# Reshaping a nanobody against an RNA polymerase sigma-70 factor

The surface this binder covers is built mostly from helices of the target, a DNA-directed RNA polymerase sigma-70 factor from Streptosporangiaceae, possibly shown here as a single domain. It mixes greasy patches, rich in phenylalanine, leucine and alanine, with a scatter of acidic side chains. Sigma factors direct RNA polymerase to promoters. All structures and outcomes below are computed; nothing has been measured.

Target sequence: MTISREVIEVDDATLIERSLNEPEIFAVLFDRHAPLLHRYVTRRLGPSEAEDVVADTFLAAFQRRGDYDRGRSDARPWLYGIASNLIGKRRRTETNLYRAYIRSGVHPAEIPGRQLEDGVNTLAVNRPLARALLGLARADRDVLLLVAWAELSYQEVADALAIPPGTVASRLNRARLQIRQALSQEERGE

The binder is a nanobody, a single antibody domain that reaches its target mainly through three loops, CDR1 to CDR3. Residues are numbered sequentially along each chain, not by an antibody scheme.

Starting binder sequence: QVQLVESGGGLVQAGGSLRLSCAASGSISSILLMGWYRQAPGKERELVAAIRWRGDSRYYADSVKGRFTISRDNAKNTVYLQMNSLKPEDTAVYYCAAFALGRRGTYWGQGTQVTVSS

Modelled complex:
Amino acid sequence: MTISREVIEVDDATLIERSLNEPEIFAVLFDRHAPLLHRYVTRRLGPSEAEDVVADTFLAAFQRRGDYDRGRSDARPWLYGIASNLIGKRRRTETNLYRAYIRSGVHPAEIPGRQLEDGVNTLAVNRPLARALLGLARADRDVLLLVAWAELSYQEVADALAIPPGTVASRLNRARLQIRQALSQEERGE
Amino acid sequence: QVQLVESGGGLVQAGGSLRLSCAASGSISSILLMGWYRQAPGKERELVAAIRWRGDSRYYADSVKGRFTISRDNAKNTVYLQMNSLKPEDTAVYYCAAFALGRRGTYWGQGTQVTVSS
């Protein structure tokens, strides 16, 4: 079974559309996105859950591929939206990961990321940041981390979570203020 | 590197059963999903069933729900497709696929012929 170089170089919307009649082409979407999605989920839930969430994301994506919006050339909002729902079902795992880090100071899944406006993309989640993240409402944490760790734009986050762009902006602003306040208190308590 | 070896295809009368096997070897710790595709002459390929390499999540095409069961034996690194109540329209070449993290993320078997006579 051979997938041509021409198929490998087309956008996500074309891959998904072709996969309706040539389901083996969906493998190109998997190869393209699974590594970065795995990195994101590892930072959210730790390495023991990340492989399972990525596998379930792509199973769900395959089942739903007929509903994909052909106007969206980039499938990242769609895939990260599915993953965000699955992460939400594992809330205890996320909480336990960060509580263990706060107690011990060792985060099991430190992954390099792009720099962010408020320092959320540091190479390691430090204890003050971990405390601040755990203190956020889940909806605010989802928005913040999709921007910070999945590098989605505000509109892409709105699409991923099926919420209005204004809601993304307000949740992001609230999350950033709460993080800045928590980190500033840690500095003063030095 | 993942290698996939399929077996279990053959000729069977309608209403009969077959079990396909796909043994995985090599860098199997990187596998996330295993699946079975099929392609009949003159028809589009179809993902028949898929299973998470670890855990219980499964997918079945509507055309095989209730008749086919995908399963895994972790000790043998083998995925099975139990095909019951076979119909002539199940006649196809069946391919095993593995979806893994890594530089080359998708691997395919050589295919095994299943023929269902009426």

In the starting model, CDR1 and CDR3 lie against greasy target residues such as Phe30, Leu59 and Ala34, while arginines in CDR2 face the target's Glu51, Asp52 and Asp56. The starting binder is the first parent sequence. A mutant replaces it only when predicted to be better.

## 1. Arginine 52 to asparagine

Q: Arg52, in CDR2, sits among the target's Asp52, Ala55 and Asp56, forming salt bridges with both acids, though the target's Arg90 is also near. What happens with the substitution arginine 52 to asparagine?

A: The predicted effect is negative, and the parent sequence stays. Asn52 has no reliably modelled position at the interface. A likely reason is charge: asparagine is polar but neutral, so it cannot replace the salt bridges.

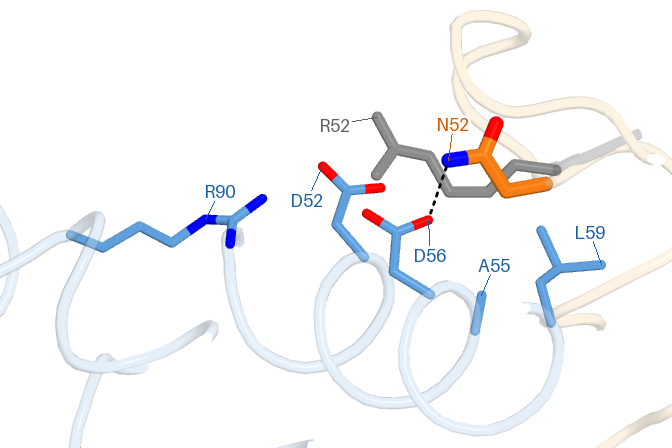
Arginine 52 to asparagine, with the target's Asp52, Ala55, Asp56, Leu59 and Arg90; old side chain gray, new one orange, target residues blue. The close-ups each come from a single predicted structure, whose polar contacts are dashed; some don't hold up in repeat predictions, and the text doesn't count them.

## 2. Leucine 101 to aspartate

Q: Leu101, in CDR3, rests against the target's Ala34 and His38. How does the interface take the substitution leucine 101 to aspartate?

A: Here the predicted effect is strongly negative, so the parent sequence is unchanged. The leucine's contacts with Ala34 and His38 give way to an aspartate whose placement the model leaves uncertain. Probably a small, charged side chain cannot supply the greasy surface that leucine offers.

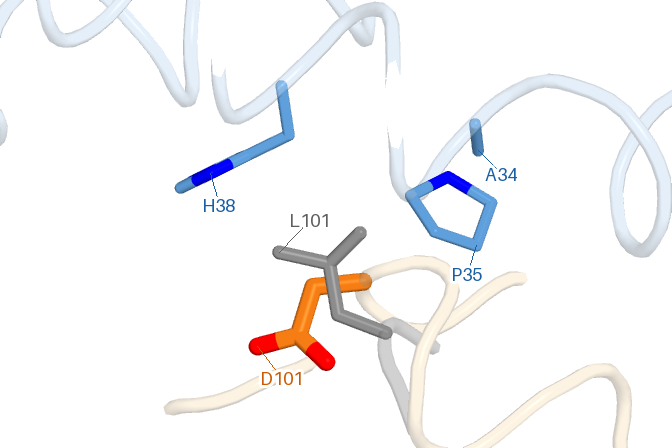
Leucine 101 to aspartate, beside the target's Ala34, Pro35 and His38.

## 3. Arginine 58 to threonine

Q: Arg58, near the end of CDR2, has no lasting contact with the target. What does the substitution arginine 58 to threonine do?

A: The predicted effect is positive, and Thr58 joins the parent sequence. Yet the new side chain only grazes the target's Gln63, so the contacts do not account for the gain.

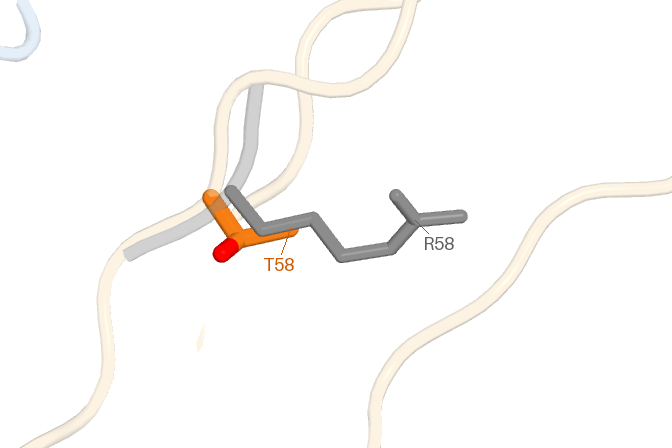
Arginine 58 to threonine, with no target residue close enough to be drawn.

## 4. Glycine 105 to arginine

Q: Gly105, in CDR3, comes close to the target's Phe30 and Asp31 without making much contact. What follows from the substitution glycine 105 to arginine?

A: A strongly negative predicted effect, which leaves the parent sequence as it was. The mutant has only a marginal contact with Asp31, even though arginine could in principle attract that acid. One plausible reason is bulk: a long side chain now has to fit where glycine had none.

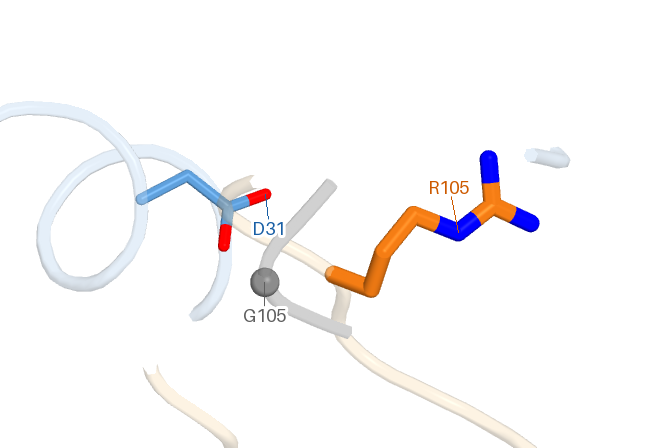
Glycine 105 to arginine, near the target's Asp31.

## 5. Arginine 54 to glutamate

Q: Arg54, in CDR2, forms salt bridges with the target's Glu51 and Asp52, and its side chain hydrogen-bonds to the backbone of Ser48. What does reversing its charge do, through the substitution arginine 54 to glutamate?

A: The predicted effect is strongly negative; the parent sequence keeps Arg54. The model does not place Glu54 with confidence. Charge offers a simple explanation, since a negative side chain would tend to be repelled by the two acids that arginine pairs with.

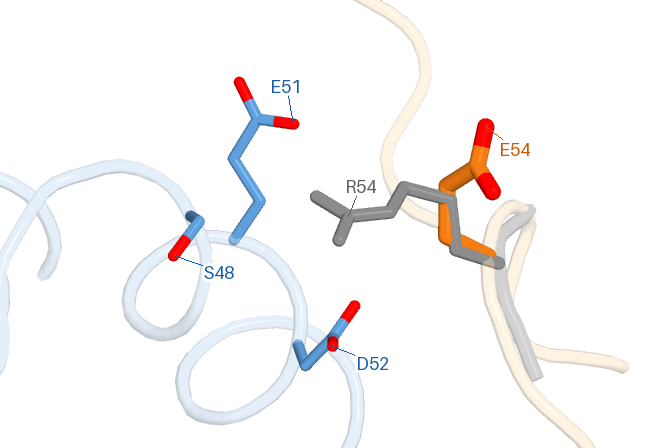
Arginine 54 to glutamate, with the target's Ser48, Glu51 and Asp52.

## 6. Tyrosine 59 to histidine

Q: Tyr59, at the edge of CDR2, lies against the target's Phe62 and Gln63. Can another ring do the same job, in the substitution tyrosine 59 to histidine?

A: The predicted effect is negative, and the mutant is not carried forward. His59 still meets both Phe62 and Gln63, so the list of contacts alone does not separate the two. Histidine's smaller, more polar ring may simply cover Phe62 less well.

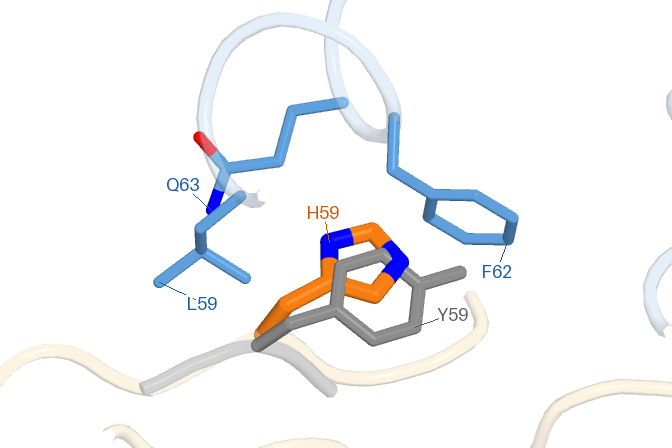
Tyrosine 59 to histidine, with the target's Leu59, Phe62 and Gln63.

## 7. Leucine 32 to glutamate

Q: Leu32, in CDR1, nestles against the target's Phe30, Glu51 and Val54. What comes of the substitution leucine 32 to glutamate?

A: The predicted effect is strongly negative, and Leu32 remains in the parent sequence. Glu32 keeps contact only with Glu51, losing Phe30 and Val54. Nearby, the binder's Arg52 gains a salt bridge with the target's Asp52 while Arg54 loses its own. Placing one negative charge beside another is the likely problem.

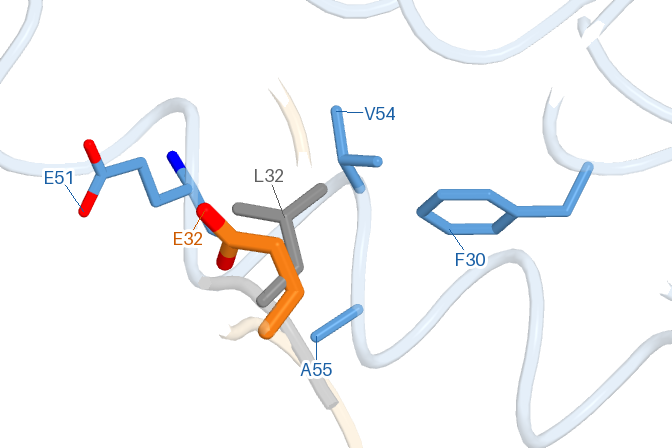
Leucine 32 to glutamate, with the target's Phe30, Glu51, Val54 and Ala55.

## 8. Tyrosine 59 to arginine

Q: Back at Tyr59, beside the target's Phe62 and Gln63, what if the ring is removed altogether, by the substitution tyrosine 59 to arginine?

A: For this mutant the predicted effect is strongly negative, and the parent sequence holds. Arg59 finds no dependable position in the model. Losing the aromatic surface next to Phe62 is a reasonable explanation.

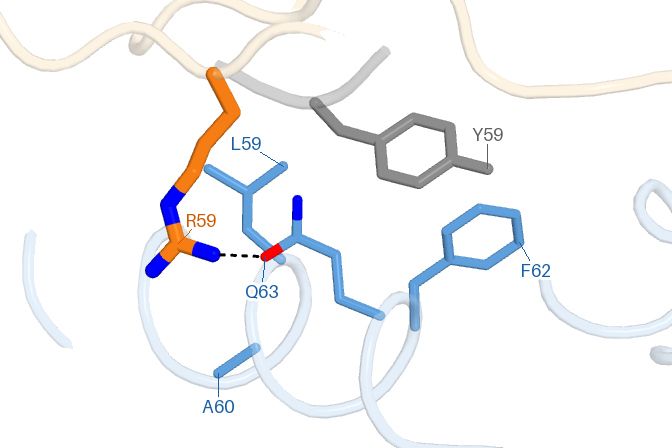
Tyrosine 59 to arginine, with the target's Leu59, Ala60, Phe62 and Gln63.

## 9. Leucine 33 to phenylalanine

Q: Leu33, in CDR1, fits against the target's Ala55 and Leu59. Both old and new side chains are greasy in the substitution leucine 33 to phenylalanine, so does the larger one help?

A: No: the predicted effect is strongly negative, and the parent sequence is kept. Phe33 retains Ala55 and Leu59 and adds Phe30 and Phe58, so more contact does not mean a better prediction here. The ring may be too big for the space leucine occupies.

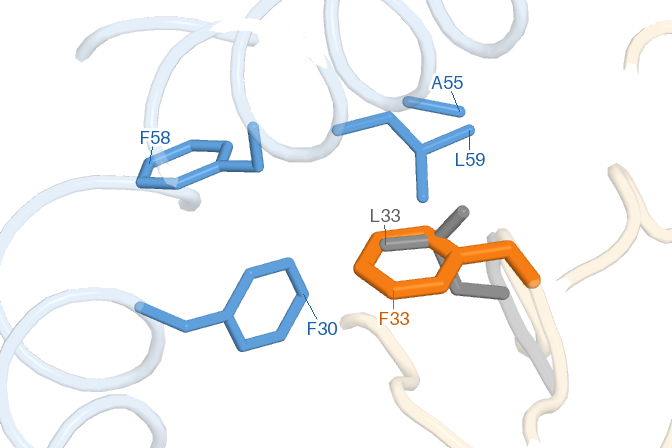
Leucine 33 to phenylalanine, with the target's Phe30, Ala55, Phe58 and Leu59.

## 10. Serine 57 to aspartate

Q: Ser57, in CDR2, hydrogen-bonds to the target's Asp56. How does the site respond to the substitution serine 57 to aspartate?

A: With a strongly negative predicted effect; the parent sequence retains Ser57. The hydrogen bond disappears, and Asp57 sits close to the target's Asp56, so repulsion between like charges is the probable cause. A salt bridge gained between the binder's Arg52 and the target's Asp52 does not rescue the mutant.

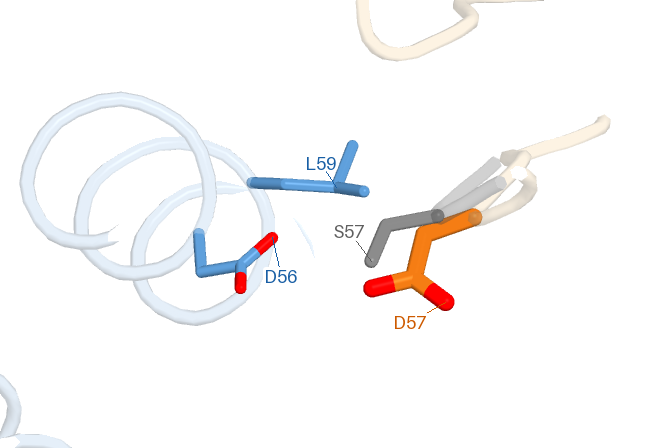
Serine 57 to aspartate, with the target's Asp56 and Leu59.

## 11. Arginine 52 to histidine

Q: Arg52 is tested again. In the present parent model it touches the target's Asp52, Ala55 and Asp56 and has a salt bridge with Asp56. What does the substitution arginine 52 to histidine change?

A: The predicted effect is strongly negative, and arginine stays. His52 hydrogen-bonds to both Asp52 and Asp56 but loses contact with Ala55, and the binder's Arg54 loses its salt bridge with Asp52. Histidine is usually mostly neutral, so weaker charge pairing is a likely reason, as it is for asparagine here.

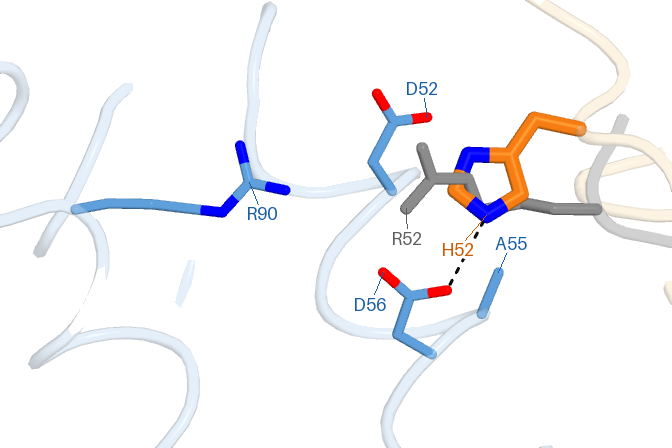
Arginine 52 to histidine, with the target's Asp52, Ala55, Asp56 and Arg90.

## 12. Alanine 50 to valine

Q: Ala50, in CDR2, only brushes the target's Leu59. What does a slightly larger greasy side chain do, in the substitution alanine 50 to valine?

A: The predicted effect is negative, so Ala50 stays in the parent sequence. Val50 makes fuller contact with Leu59, and Arg52 gains a salt bridge with the target's Asp52. These contacts would suggest a gain, so they do not explain the result; crowding from the added bulk is only a possibility.

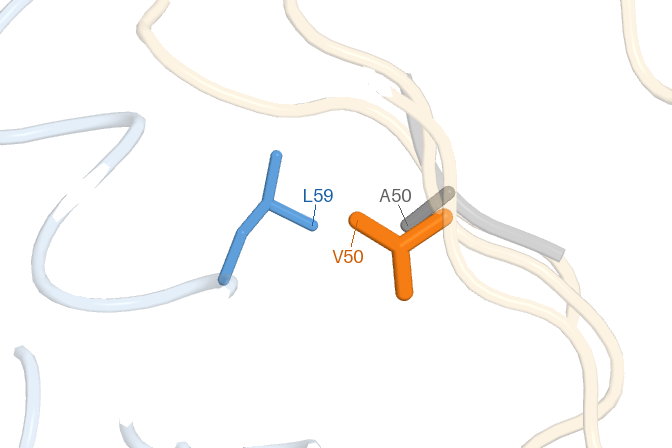
Alanine 50 to valine, next to the target's Leu59.

## 13. Leucine 33 to isoleucine

Q: At position 33, against the target's Ala55 and Leu59, what does a change of shape with no change of size do, in the substitution leucine 33 to isoleucine?

A: The predicted effect is positive, and the parent sequence now carries Ile33 along with Thr58. Ile33 touches the same two residues as leucine did. The contacts therefore give no clear reason, though the differently branched side chain may fit the spot a little better.

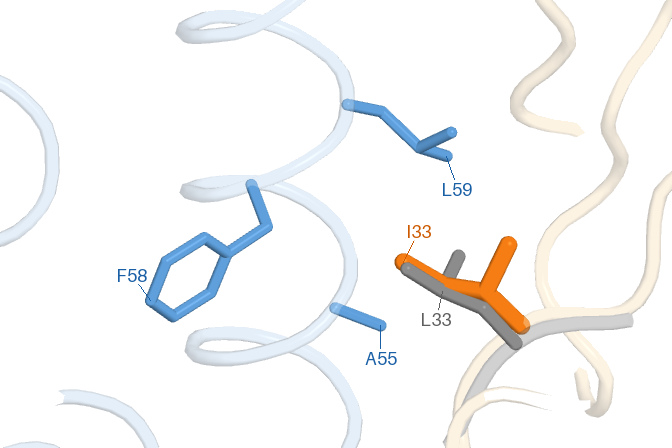
Leucine 33 to isoleucine, with the target's Ala55, Phe58 and Leu59.

## 14. Threonine 106 to isoleucine

Q: Thr106, in CDR3, touches the target's Ala27 and hydrogen-bonds to Asp31. What results from the substitution threonine 106 to isoleucine?

A: The predicted effect is negative, and the mutant is set aside. Ile106 keeps the contact with Ala27 but has no polar group to bond with Asp31, and that loss probably matters.

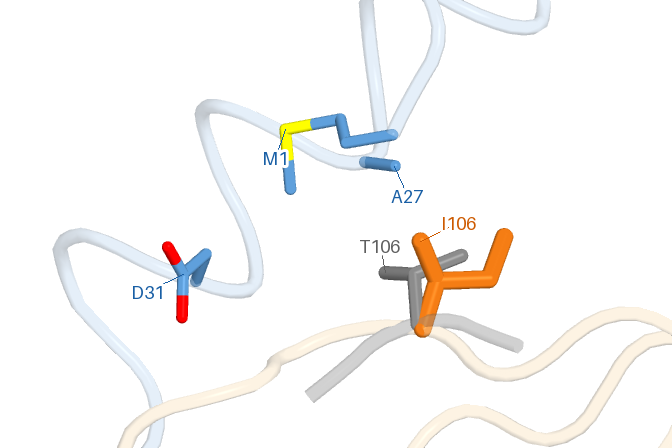
Threonine 106 to isoleucine, with the target's Met1, Ala27 and Asp31.

## 15. Leucine 32 to tyrosine

Q: Leu32 still lies against the target's Phe30, Glu51 and Val54. What does a larger, aromatic side chain bring, in the substitution leucine 32 to tyrosine?

A: The predicted effect is strongly negative; leucine stays in the parent sequence. On paper the mutant looks richer: Tyr32 keeps all three contacts, adds Ala55 and His38, and hydrogen-bonds to His38, while the binder's Leu101 gains Pro35. The contacts do not explain the loss, though tyrosine's extra size may disturb the fit.

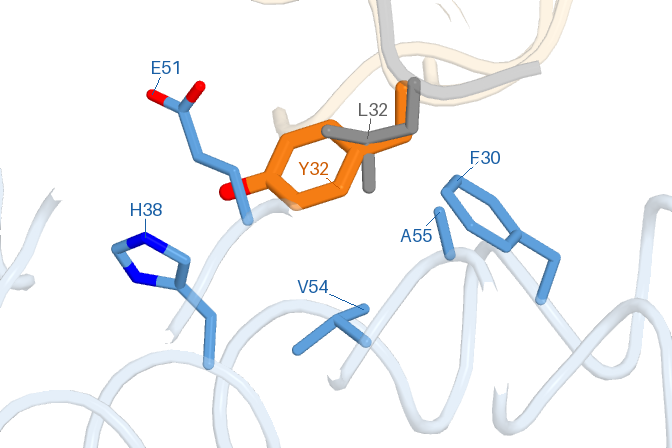
Leucine 32 to tyrosine, with the target's Phe30, His38, Glu51, Val54 and Ala55.

## 16. Aspartate 56 to glycine

Q: The binder's own Asp56, in CDR2, has no lasting contact with the target. What does the substitution aspartate 56 to glycine do?

A: The predicted effect is positive, and Gly56 joins Thr58 and Ile33 in the parent sequence. Gly56 makes no steady contact either, while the binder's Glu44 gains one with the target's Asn21. Removing a negative charge from a binder that faces several acids may help.

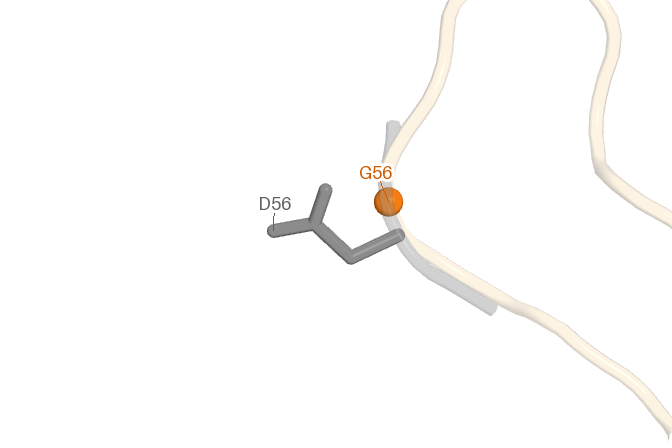
Aspartate 56 to glycine in the binder, with no target residue close enough to be drawn.

## 17. Glycine 105 to tryptophan

Q: Gly105, close to the target's Phe30 and Asp31, is tested with a large aromatic group. What does the substitution glycine 105 to tryptophan do?

A: The predicted effect is strongly negative, and the parent sequence keeps its glycine. Trp105 gains Ala27 and Asp31, but Thr106 loses Ala27, Arg45 loses its salt bridge with the target's Glu24, and Glu44 leaves Asn21 to sit near Glu24, a like charge. As with arginine here, bulk is the likely trouble.

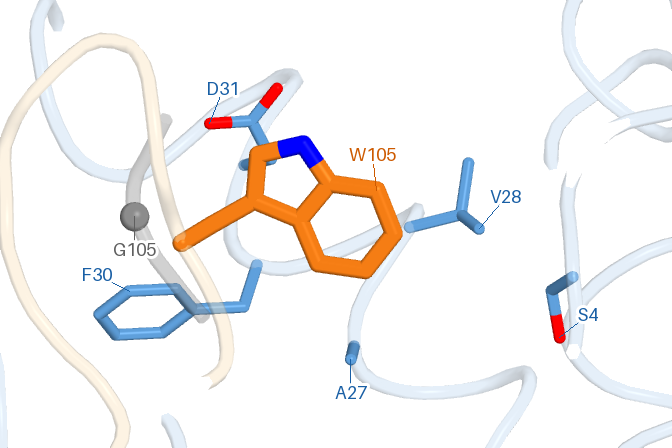
Glycine 105 to tryptophan, with the target's Ser4, Ala27, Val28, Phe30 and Asp31.

## The final binder

The best design is the last parent sequence, which differs from the starting binder by Ile33, Gly56 and Thr58. Compared with the start, its overall predicted effect is strongly positive, and its interface is modelled with confidence.

Final binder sequence: QVQLVESGGGLVQAGGSLRLSCAASGSISSILIMGWYRQAPGKERELVAAIRWRGGSTYYADSVKGRFTISRDNAKNTVYLQMNSLKPEDTAVYYCAAFALGRRGTYWGQGTQVTVSS

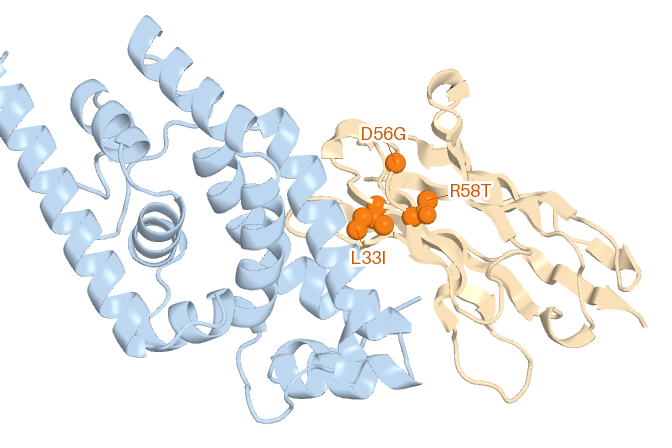
The whole final complex, target pale blue and binder pale orange, with the side chains that differ from the start as orange spheres.

## What this target wants from a binder

The predictions favor a greasy core flanked by positive charge. Leu32 and Leu101 suit the patches around the target's Phe30, Val54, Ala34 and His38. Position 33 favors a compact, branched greasy side chain, with isoleucine ahead of leucine and phenylalanine well behind. Tyrosine serves best of the three side chains tried at 59, beside Phe62.

Around the acids, arginine is favored at 52 and 54, facing Glu51, Asp52 and Asp56, while Ser57 and Thr106 contribute small polar groups that hydrogen-bond to Asp56 and Asp31. Phe99, Tyr37, Arg45, Leu47 and Trp108 also touch the target in the final model, but no substitution tests them.

What to avoid is negative charge at 32, 54, 57 and 101, and added bulk at 50 and 105. Thr58 and Gly56 are favored without direct contacts that explain why. Above all, extra contacts are a poor guide on their own: Phe33, Tyr32 and Val50 all gain some, and all are predicted to be worse.